# A minibinder against a crustacyanin-A2 subunit-like protein

The target, a crustacyanin-A2 subunit-like protein from Macrobrachium nipponense (possibly one domain of it): MQKSHGKDSQYSGRWFMTEIIENPYMPMKKCISSKYDLDERQDGFEVTTSGLDANDEHESLQGKIYHTSRFPKGHLHLDFPGVIGSPYKVIETDYENYSCVYSCIDWSGYKTEFGFVFSRTPENEGDATEKCAEVFEKNGVNFDNFVTVPHSSDCDYES

The starting binder, 91 residues long: SKKEEIKELLKKFIKDKGKNLTEEEARRLLRLVLELVNGGKKISKEELDKKFKLFLIPFGYTFKKMLKDGETDVDKYYDVAFDMAEYLAEQ

Folding the sequences together gives this model.
């Protein structure tokens, strides 16, 4: 579906990860944020996700998330170097405060999954955690599988 | 058969708790499964190398979990490997 261009503009900018389901591709443990820049050629976004790893060293992942017909309706295509091409579902967002994201690839009952609670602020001032906990529970995603991402005044969110 | 060769590699992996499967054996596993998915058609070295880089993390993560869960049924490992190769072939 190519009908989301105005909504893509509203979604763009910086989102802070407040809770995540850990996955084997992300080395970052704290100060994690994603910057979504519009990419009109791909009908989607160029996305930079960065933060600090377990050794407090800066890590950055850059790739694309775009509209596609490859996956079931409502899923974007996540395309990052070294990462298997994955479905990416924004289950719910108000664009201004929170975004609740889930993705899963199933291999005969075993799975690779991603889960993110995004907030427009690192301090979660828009109650993103509480909202996404409700949204995930309503959608059959166990919020107990999420861990909190620490953010502090010392975090540097430059991409 | 390719299916039999695949199962022999997986039996070795399961028996050794994943300790003795070399990179070359993992590449052979992926090659065999991709060729089955592709109707027996051979895969170039360049294409195999690209797909292997994408295969390695899901394979390692998933099969380590299967071993940790005590899964010993080679057919289950075969199904998982086949699903991964099929997914990669569609990329």
């Amino acid at each position: 579906m190519q009908k989301s261009h105005g909504k893509d503009s509203q979604y763009s900018g910086r989102w802070f990860m407040t809770e995540i389901i850990e996955n084997p591709y992300m080395p970052m443990k704290k100060c994690i944020s994603s910057k979504y820049d519009l990419d009109e050629r791909q009908d989607g976004f160029e996305v930079t996700t960065s933060g600090l790893d377990a050794n407090d060293e800066h890590e950055s992942l850059q790739g694309k998330i775009y509209h596609t017909s490859r996956f079931p309706k409502g899923h974007l295509h996540l395309d990052f170097p070294g990462v298997i091409g994955s479905p990416y579902k924004v289950i719910e967002t108000d664009y201004e405060n929170y975004s609740c994201v889930y993705s899963c690839i199933d291999w005969s009952g075993y799975k690779t999954e991603f889960g993110f609670v995004f907030s427009r602020t690192p301090e979660n001032e828009g109650d993103a955690t509480e909202k996404c906990a409700e949204v995930f529970e309503k959608n059959g995603v166990n919020f107990d599988n999420f861990v909190t991402v620490p953010h502090s005044s010392d975090c540097d969110y430059e991409s | 058969s390719k299916k039999e060769e695949i199962k022999e590699l997986l039996k070795k992996f399961i028996k050794d708790k994943g300790k003795n499967l070399t990179e070359e054996e993992a590449r052979r596993l992926l090659r065999l499964v991709l060729e089955l998915v592709n109707g027996g058609k051979k895969i170039s070295k360049e294409e195999l190398d690209k797909k292997f880089k994408l295969f390695l993390i899901p394979f390692g993560y998933t099969f380590k979990k299967m071993l940790k869960d005590g899964e010993t049924d080679v057919d289950k490992y075969y199904d998982v490997a086949f699903d991964m190769a099929e997914y990669l072939a569609e990329q």

The site combines target strands, carrying Ile105, Trp107, Tyr110 and Thr112, with loops that contribute Pro24, Tyr25, Arg70, Phe71, Gly82 to Gly85, and Ser108. The binder's third helix, including positions 54 to 66, runs past target Gly82, Pro24 and Tyr110. Its fourth, including positions 76 to 88, lies against target Ser108, Trp107 and Ile84.

All structures and binding effects here are computed predictions, not measurements. Each round mutates the parent sequence, meaning the best binder so far, and is compared with it.

## The fourth helix and target Trp107

Round 1 puts glutamate in place of Asp83, which makes for a binder predicted to be essentially unchanged. The aspartate rests against target Trp107 and hydrogen-bonds to the side chain and backbone of target Ser108. Glutamate keeps all of this, suggesting that the carboxylate has room for a longer tether, although binder Lys65 loses touch with target Tyr110. Asp83 stays.

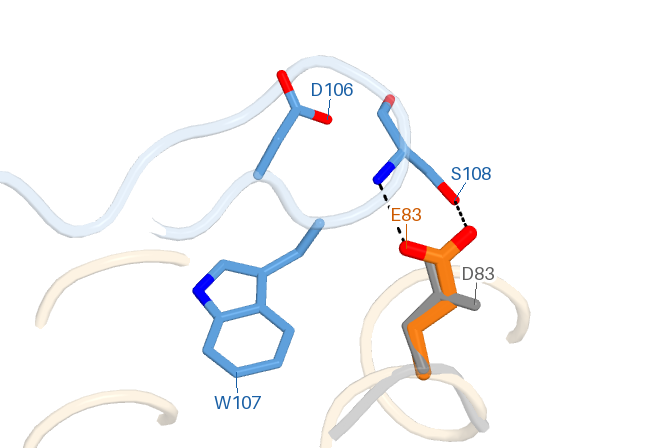
Glutamate in place of Asp83 beside target Asp106, Trp107 and Ser108, with the old side chain gray, the new one orange and target residues blue. Only one of the repeated predictions is pictured each time, with dashes for its possible hydrogen bonds; the discussion ignores those that don't recur across predictions.

In round 2, with alanine in place of Val80, asparagine in place of Asp83 and histidine in place of Tyr87, the binder's hold is expected to loosen greatly. Ala80 still meets target Trp107, but Asn83 and binder Lys76 lose their hydrogen bonds to the target's Ser108 backbone. His87 keeps the tyrosine's bond to target Gly85 and adds a backbone bond to Arg70, yet no longer reaches Ile105. Binder Gln91 also gains a bond to target Gly85. Less nonpolar cover and weaker anchoring at Ser108 may outweigh these gains, and the set is dropped.

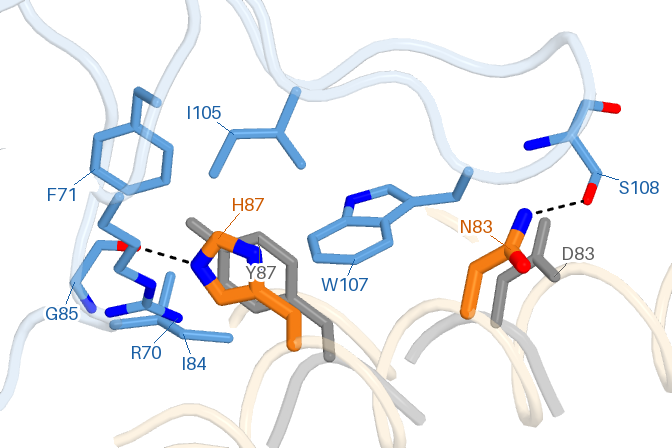
Histidine in place of Tyr87 and asparagine in place of Asp83, with target Arg70, Phe71, Ile84, Gly85, Ile105, Trp107 and Ser108.

## The third helix, from target Pro24 to Tyr110

The round 3 binder, bearing lysine in place of Gly60, is predicted to outperform the parent sequence. Neither residue makes lasting contact with the target, so the interface offers no explanation. Lysine favors a helix more than glycine does and may steady this one. Lys60 is carried forward.

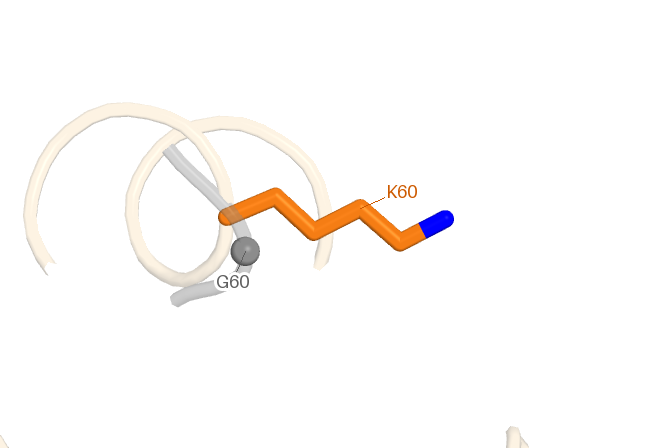
Lysine in place of Gly60, with no target residue near enough to draw.

Round 4 brings serine in place of Leu21 and histidine in place of Tyr61, and predicted binding improves. Position 21 lies in a loop off the interface. His61 leans on target Pro24 as the tyrosine did, a familiar pairing of an aromatic ring with proline, while binder Pro58 loses contact with target Ile84. These contacts do not explain the gain or say which mutation supplies it. Both join the parent sequence.

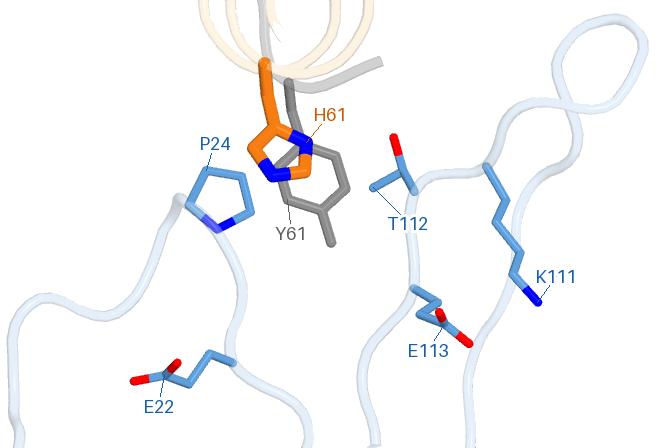
Histidine in place of Tyr61, with target Glu22, Pro24, Lys111, Thr112 and Glu113.

In round 5, the form with glutamine in place of Thr62, valine in place of Met66 and leucine in place of Gln91 performs far worse than the parent sequence in the prediction. Gln62 trades nonpolar contact with target Tyr110 for contact with Trp107 and hydrogen bonds to Thr112 and the Tyr110 backbone. Val66 still touches target Tyr110, and binder Pro58 and Lys65 gain contacts. However, Gln91 had come to lie against target Arg70 and bond to the Gly85 backbone, whereas leucine only grazes Arg70. That loss, or a polar amide among aromatic rings at 62, could be the cost. None is kept.

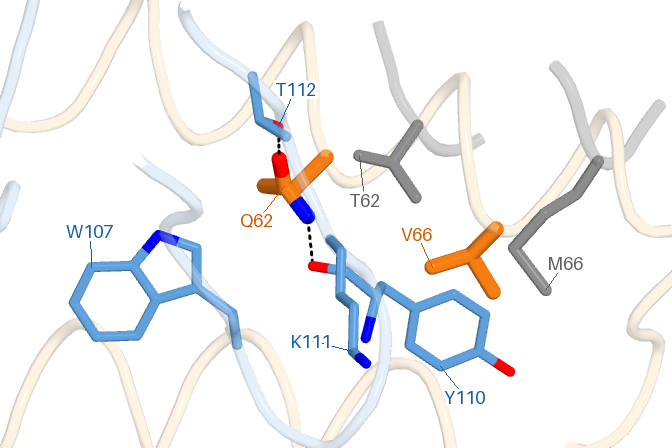
Glutamine in place of Thr62 and valine in place of Met66, with target Trp107, Tyr110, Lys111 and Thr112.

## Target Arg70 and the Gly82 to Gly85 loop

Round 6, with glutamate in place of Gln91, makes for a binder of about the same predicted strength. This last residue of the chain keeps its bond to target Gly85 and adds a salt bridge to Arg70. An exposed ion pair often earns little, because water already serves both charges well. Gln91 remains.

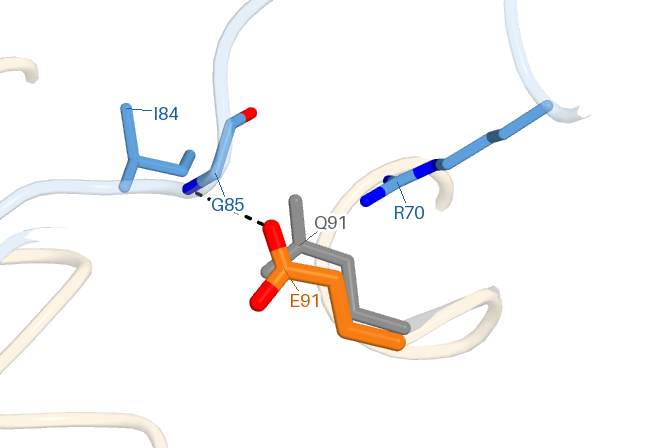
Glutamate in place of Gln91, with target Arg70, Ile84 and Gly85.

Once round 7 sets isoleucine in place of both Leu54 and Lys76, and arginine in place of Gln91, the modelled hold loosens sharply. Position 54 shifts from target Gly82 and Val83 to Ile84. Ile76 cannot make the lysine's hydrogen bond to target Ser108 and scarcely reaches Tyr110. Arg91 touches target Phe71, but gives up the Gly85 bond and brings a positive charge close to Arg70. Any of these could contribute, and all are discarded.

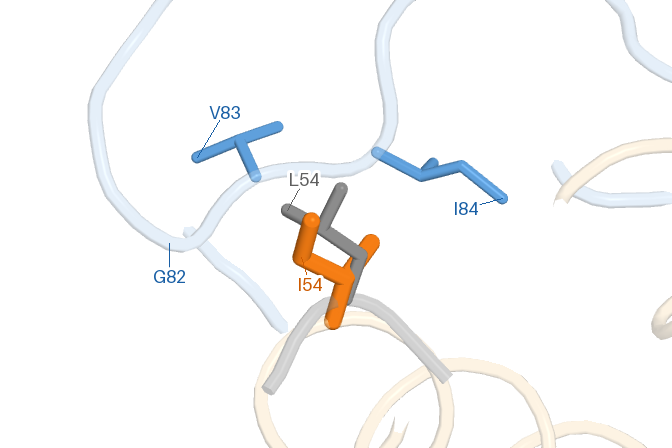
Isoleucine in place of Leu54, with target Gly82, Val83 and Ile84.

## The nonpolar surface around target Trp107, Pro24 and Ile84

The round 8 binder, with valine in place of both Asp69 and Met84, is predicted to underperform the parent sequence. Position 69 only brushes target Tyr110 either way, Val84 still meets target Trp107, and binder Lys65 gains a bond to the target's Lys111 backbone. The contacts thus reveal no clear cause. Valine may cover the indole less fully than methionine, and its branching suits a helix poorly at either position. The parent sequence stands.

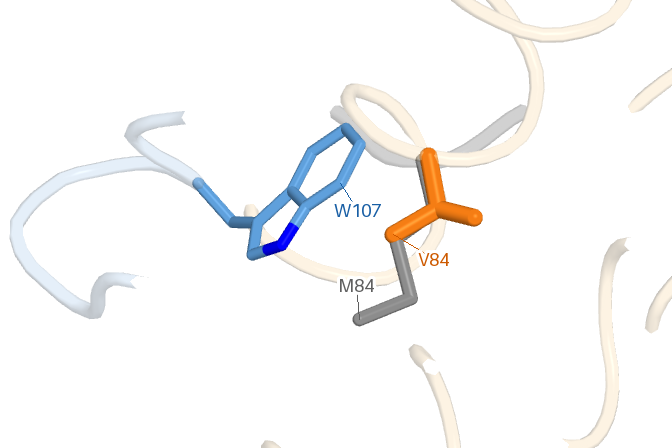
Valine in place of Met84, beside target Trp107.

For round 9, with tyrosine in place of Phe52 and isoleucine in place of His61, predicted binding deteriorates. Position 52 stays off the interface, Ile61 still touches target Pro24, and binder Pro58 regains target Ile84. Perhaps the proline prefers a flat ring, as tyrosine and histidine offer, or the added hydroxyl at 52 disturbs the binder's fold. Neither mutation is retained.

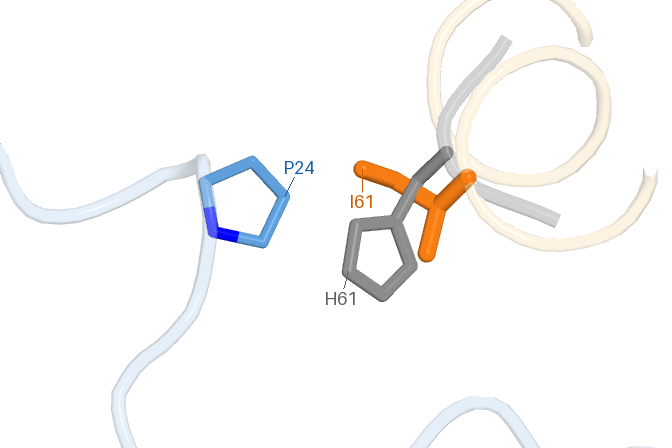
Isoleucine in place of His61, beside target Pro24.

In round 10, the form with serine in place of Ile57 and leucine in place of Pro58 is computed to perform worse than the parent sequence. Leu58 reaches target Ile84, Trp107 and Thr112, much more than the proline does. But the small, polar serine nearly abandons target Pro24 and Tyr25, which isoleucine covered, and binder Thr62 loses target Tyr110. The losses appear to outweigh the gain, and the pair is dropped.

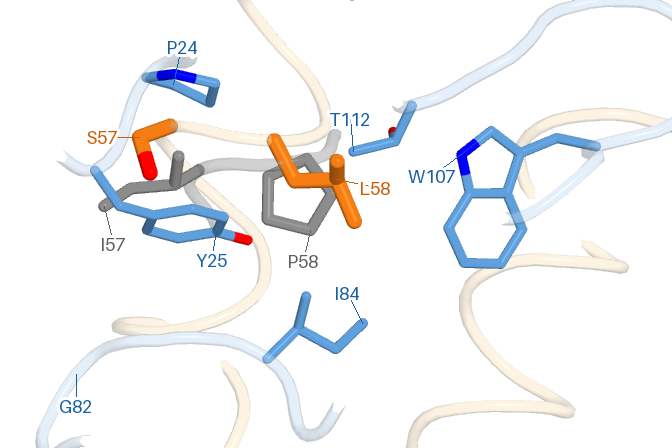
Leucine in place of Pro58 and serine in place of Ile57, with target Pro24, Tyr25, Gly82, Ile84, Trp107 and Thr112.

Round 11, with aspartate in place of Leu54 and valine in place of Met84, makes for a far worse predicted binder. No reliable bound arrangement emerges, so the new contacts are unknown. Val84 also featured in the milder decline of round 8, which casts suspicion on Asp54: it puts a charge where leucine lay against target Gly82 and Val83. Both are set aside.

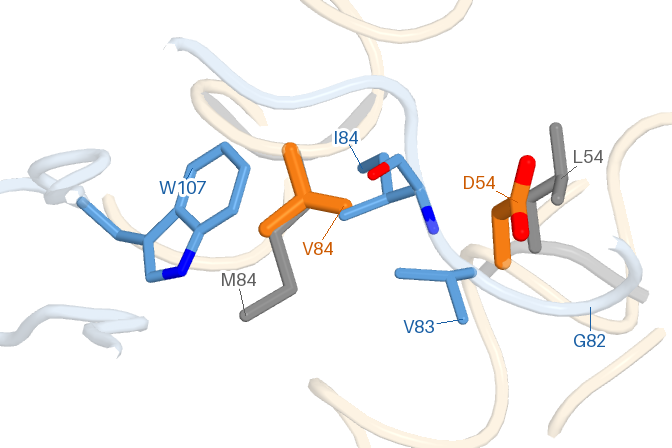
Aspartate in place of Leu54 and valine in place of Met84, laid onto the parent's pose beside target Gly82, Val83, Ile84 and Trp107.

Given phenylalanine in place of Met84, tryptophan in place of Tyr87 and asparagine in place of Leu88 in round 12, the hold is expected to loosen drastically. Again the binder cannot be placed with confidence. The original residues together cover target Ile84, Ile105 and Trp107, so larger rings may crowd that surface while asparagine removes a nonpolar partner for Ile84. The parent sequence is unchanged.

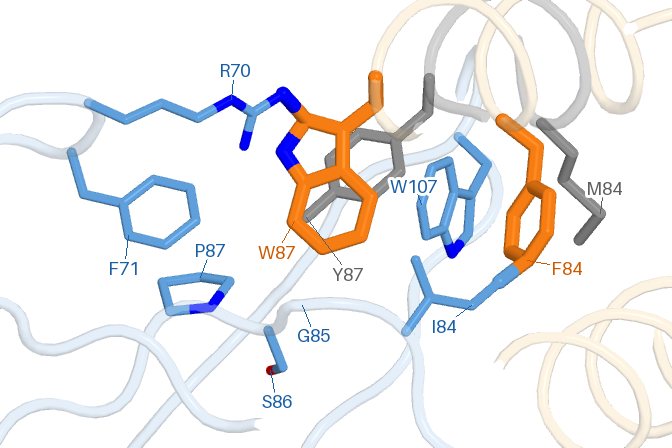
Tryptophan in place of Tyr87 and phenylalanine in place of Met84, with target Arg70, Phe71, Ile84 to Pro87, and Trp107.

The round 13 binder, bearing glutamine in place of Lys2, methionine in place of Val33 and isoleucine in place of Thr62, is predicted to outperform the parent sequence. Positions 2 and 33, in the first and second helices, do not engage the target. Threonine at 62 met only target Tyr110, whereas isoleucine spans Tyr110 and Trp107. A nonpolar side chain bridging those rings is a plausible source of the gain, though it is never tested alone. All three mutations are carried forward.

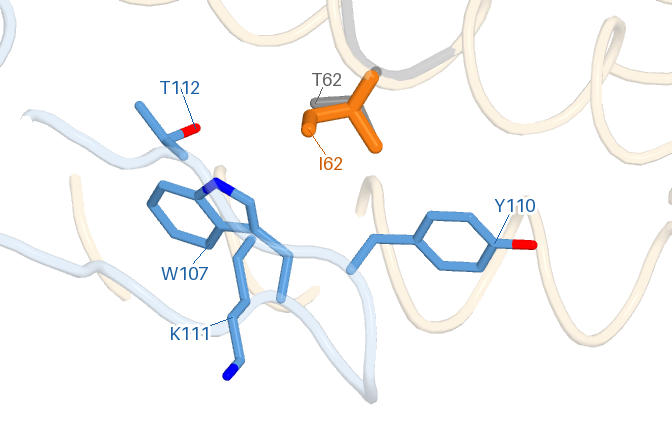
Isoleucine in place of Thr62, with target Trp107, Tyr110, Lys111 and Thr112.

## Around target Thr112, Ser108 and Gly85

Round 14 has glutamate in place of Pro58, glutamine in place of Glu71 and alanine in place of Asp79, and predicted binding holds steady. Glu58 hydrogen-bonds to target Tyr25, Trp107 and Thr112 and touches Ile84, while binder His61 also reaches target Thr112. Position 71 remains marginal, and position 79 loses its backbone bond to target Ser108. The new bonds may merely repay the cost of stripping water from a carboxylate. None is adopted.

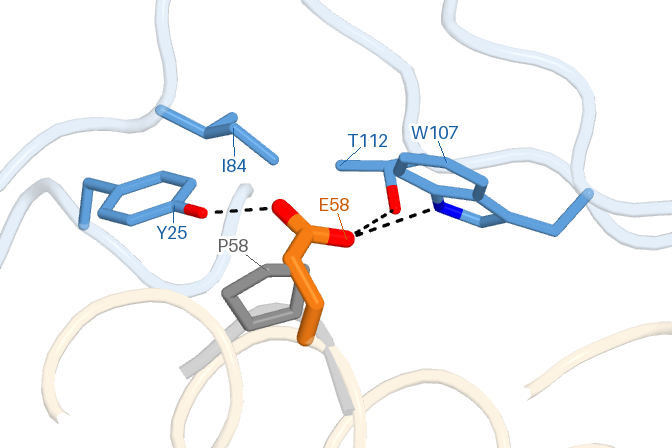
Glutamate in place of Pro58, with target Tyr25, Ile84, Trp107 and Thr112.

In round 15, the form with tyrosine in place of Gln91 performs on a par with the parent sequence in the model. Gln91 by now only skims target Arg70. Tyrosine lies against target Arg70 and Gly85 and bonds to the Gly85 backbone, but contacts from a probably mobile chain end seem to add little. Gln91 stays.

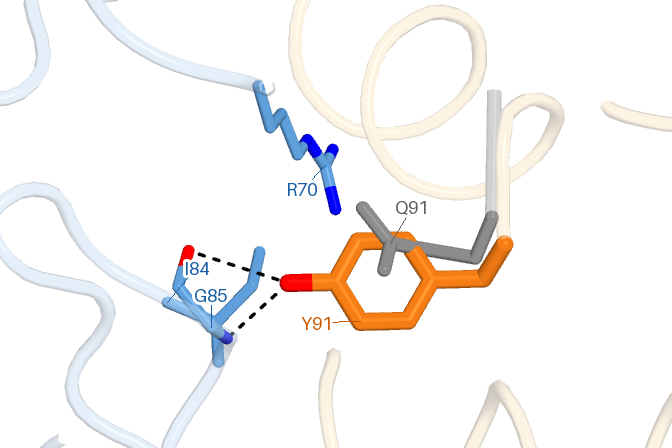
Tyrosine in place of Gln91, with target Arg70, Ile84 and Gly85.

Round 16, with asparagine in place of both Lys53 and Asp79, leaves predicted binding about the same. Position 53 hardly reaches target Gly82 either way. Asn79 loses the backbone bond to target Ser108, as alanine did in round 14, suggesting that this bond is dispensable. Neither is taken up.

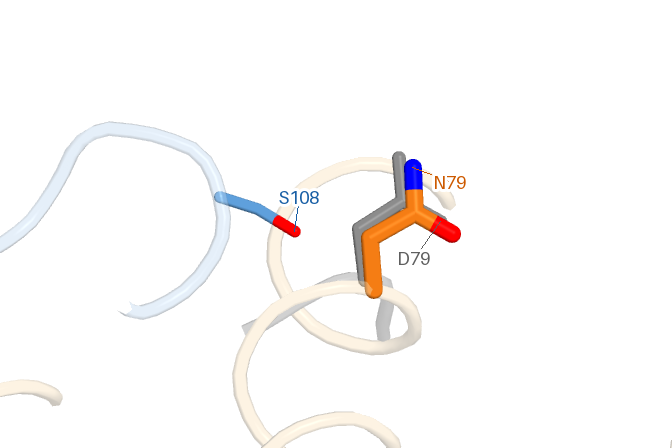
Asparagine in place of Asp79, beside target Ser108.

With glycine in place of Pro58, proline in place of Met66 and arginine in place of Tyr87 in round 17, the predicted hold loosens severely. Gly58 remains marginal. Pro66 loses target Tyr110 and, lacking a backbone NH, probably disrupts the helix. Arg87 keeps the tyrosine's contacts with target Ile84, Gly85, Ile105 and Trp107, but brings a charge onto a largely nonpolar surface. The causes cannot be separated, and the set is discarded.

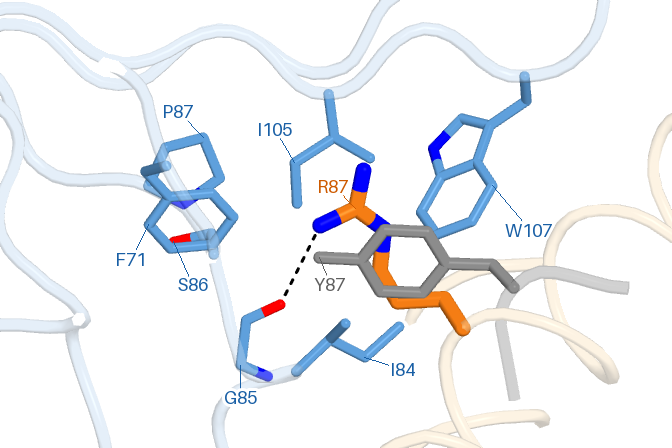
Arginine in place of Tyr87, with target Phe71, Ile84 to Pro87, Ile105 and Trp107.

## The complex and the target's preferences

The best design overall comes from round 13 and carries Gln2, Ser21, Met33, Lys60, His61 and Ile62. It has a confidently modelled interface and is predicted to bind far better than the starting binder.

Its sequence: SQKEEIKELLKKFIKDKGKNSTEEEARRLLRLMLELVNGGKKISKEELDKKFKLFLIPFKHIFKKMLKDGETDVDKYYDVAFDMAEYLAEQ

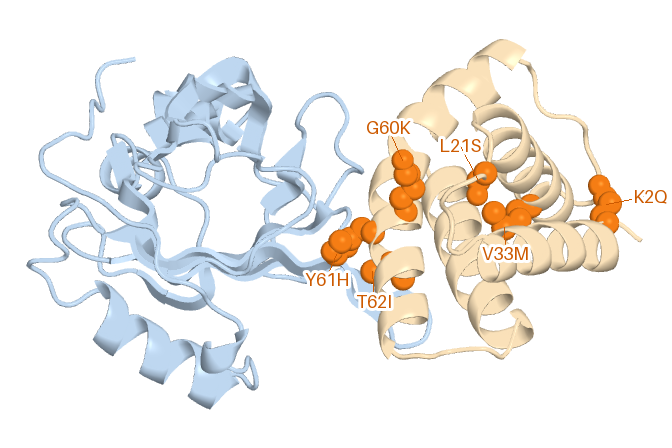
The final complex, with the target pale blue, the binder pale orange and side chains that differ from the start as orange spheres.

The predictions favor nonpolar cover for target Trp107 and Tyr110, supplied by binder Ile62, Met66, Val80 and Met84, with Lys65 alongside. They favor Leu54 and Leu88 on the target's Gly82 to Ile84 loop, Ile57 against target Pro24 and Tyr25, and probably a ring at 61. Binder Tyr87 combines cover of target Ile84, Ile105 and Trp107 with a hydrogen bond to Gly85, and either acidic residue at 83 anchors target Ser108. Away from the contacts, lysine is favored over glycine at 60.

Binder positions 53, 71 and 79 look tolerant, and extra hydrogen bonds from 58 or 91 bring no clear predicted benefit. The things to avoid are less certain, because each was tried alongside other mutations: charge at 54 or 87, polar residues at 57 or 88, valine at 84, bulkier rings at 84 and 87, proline at 66, and a positive charge facing target Arg70.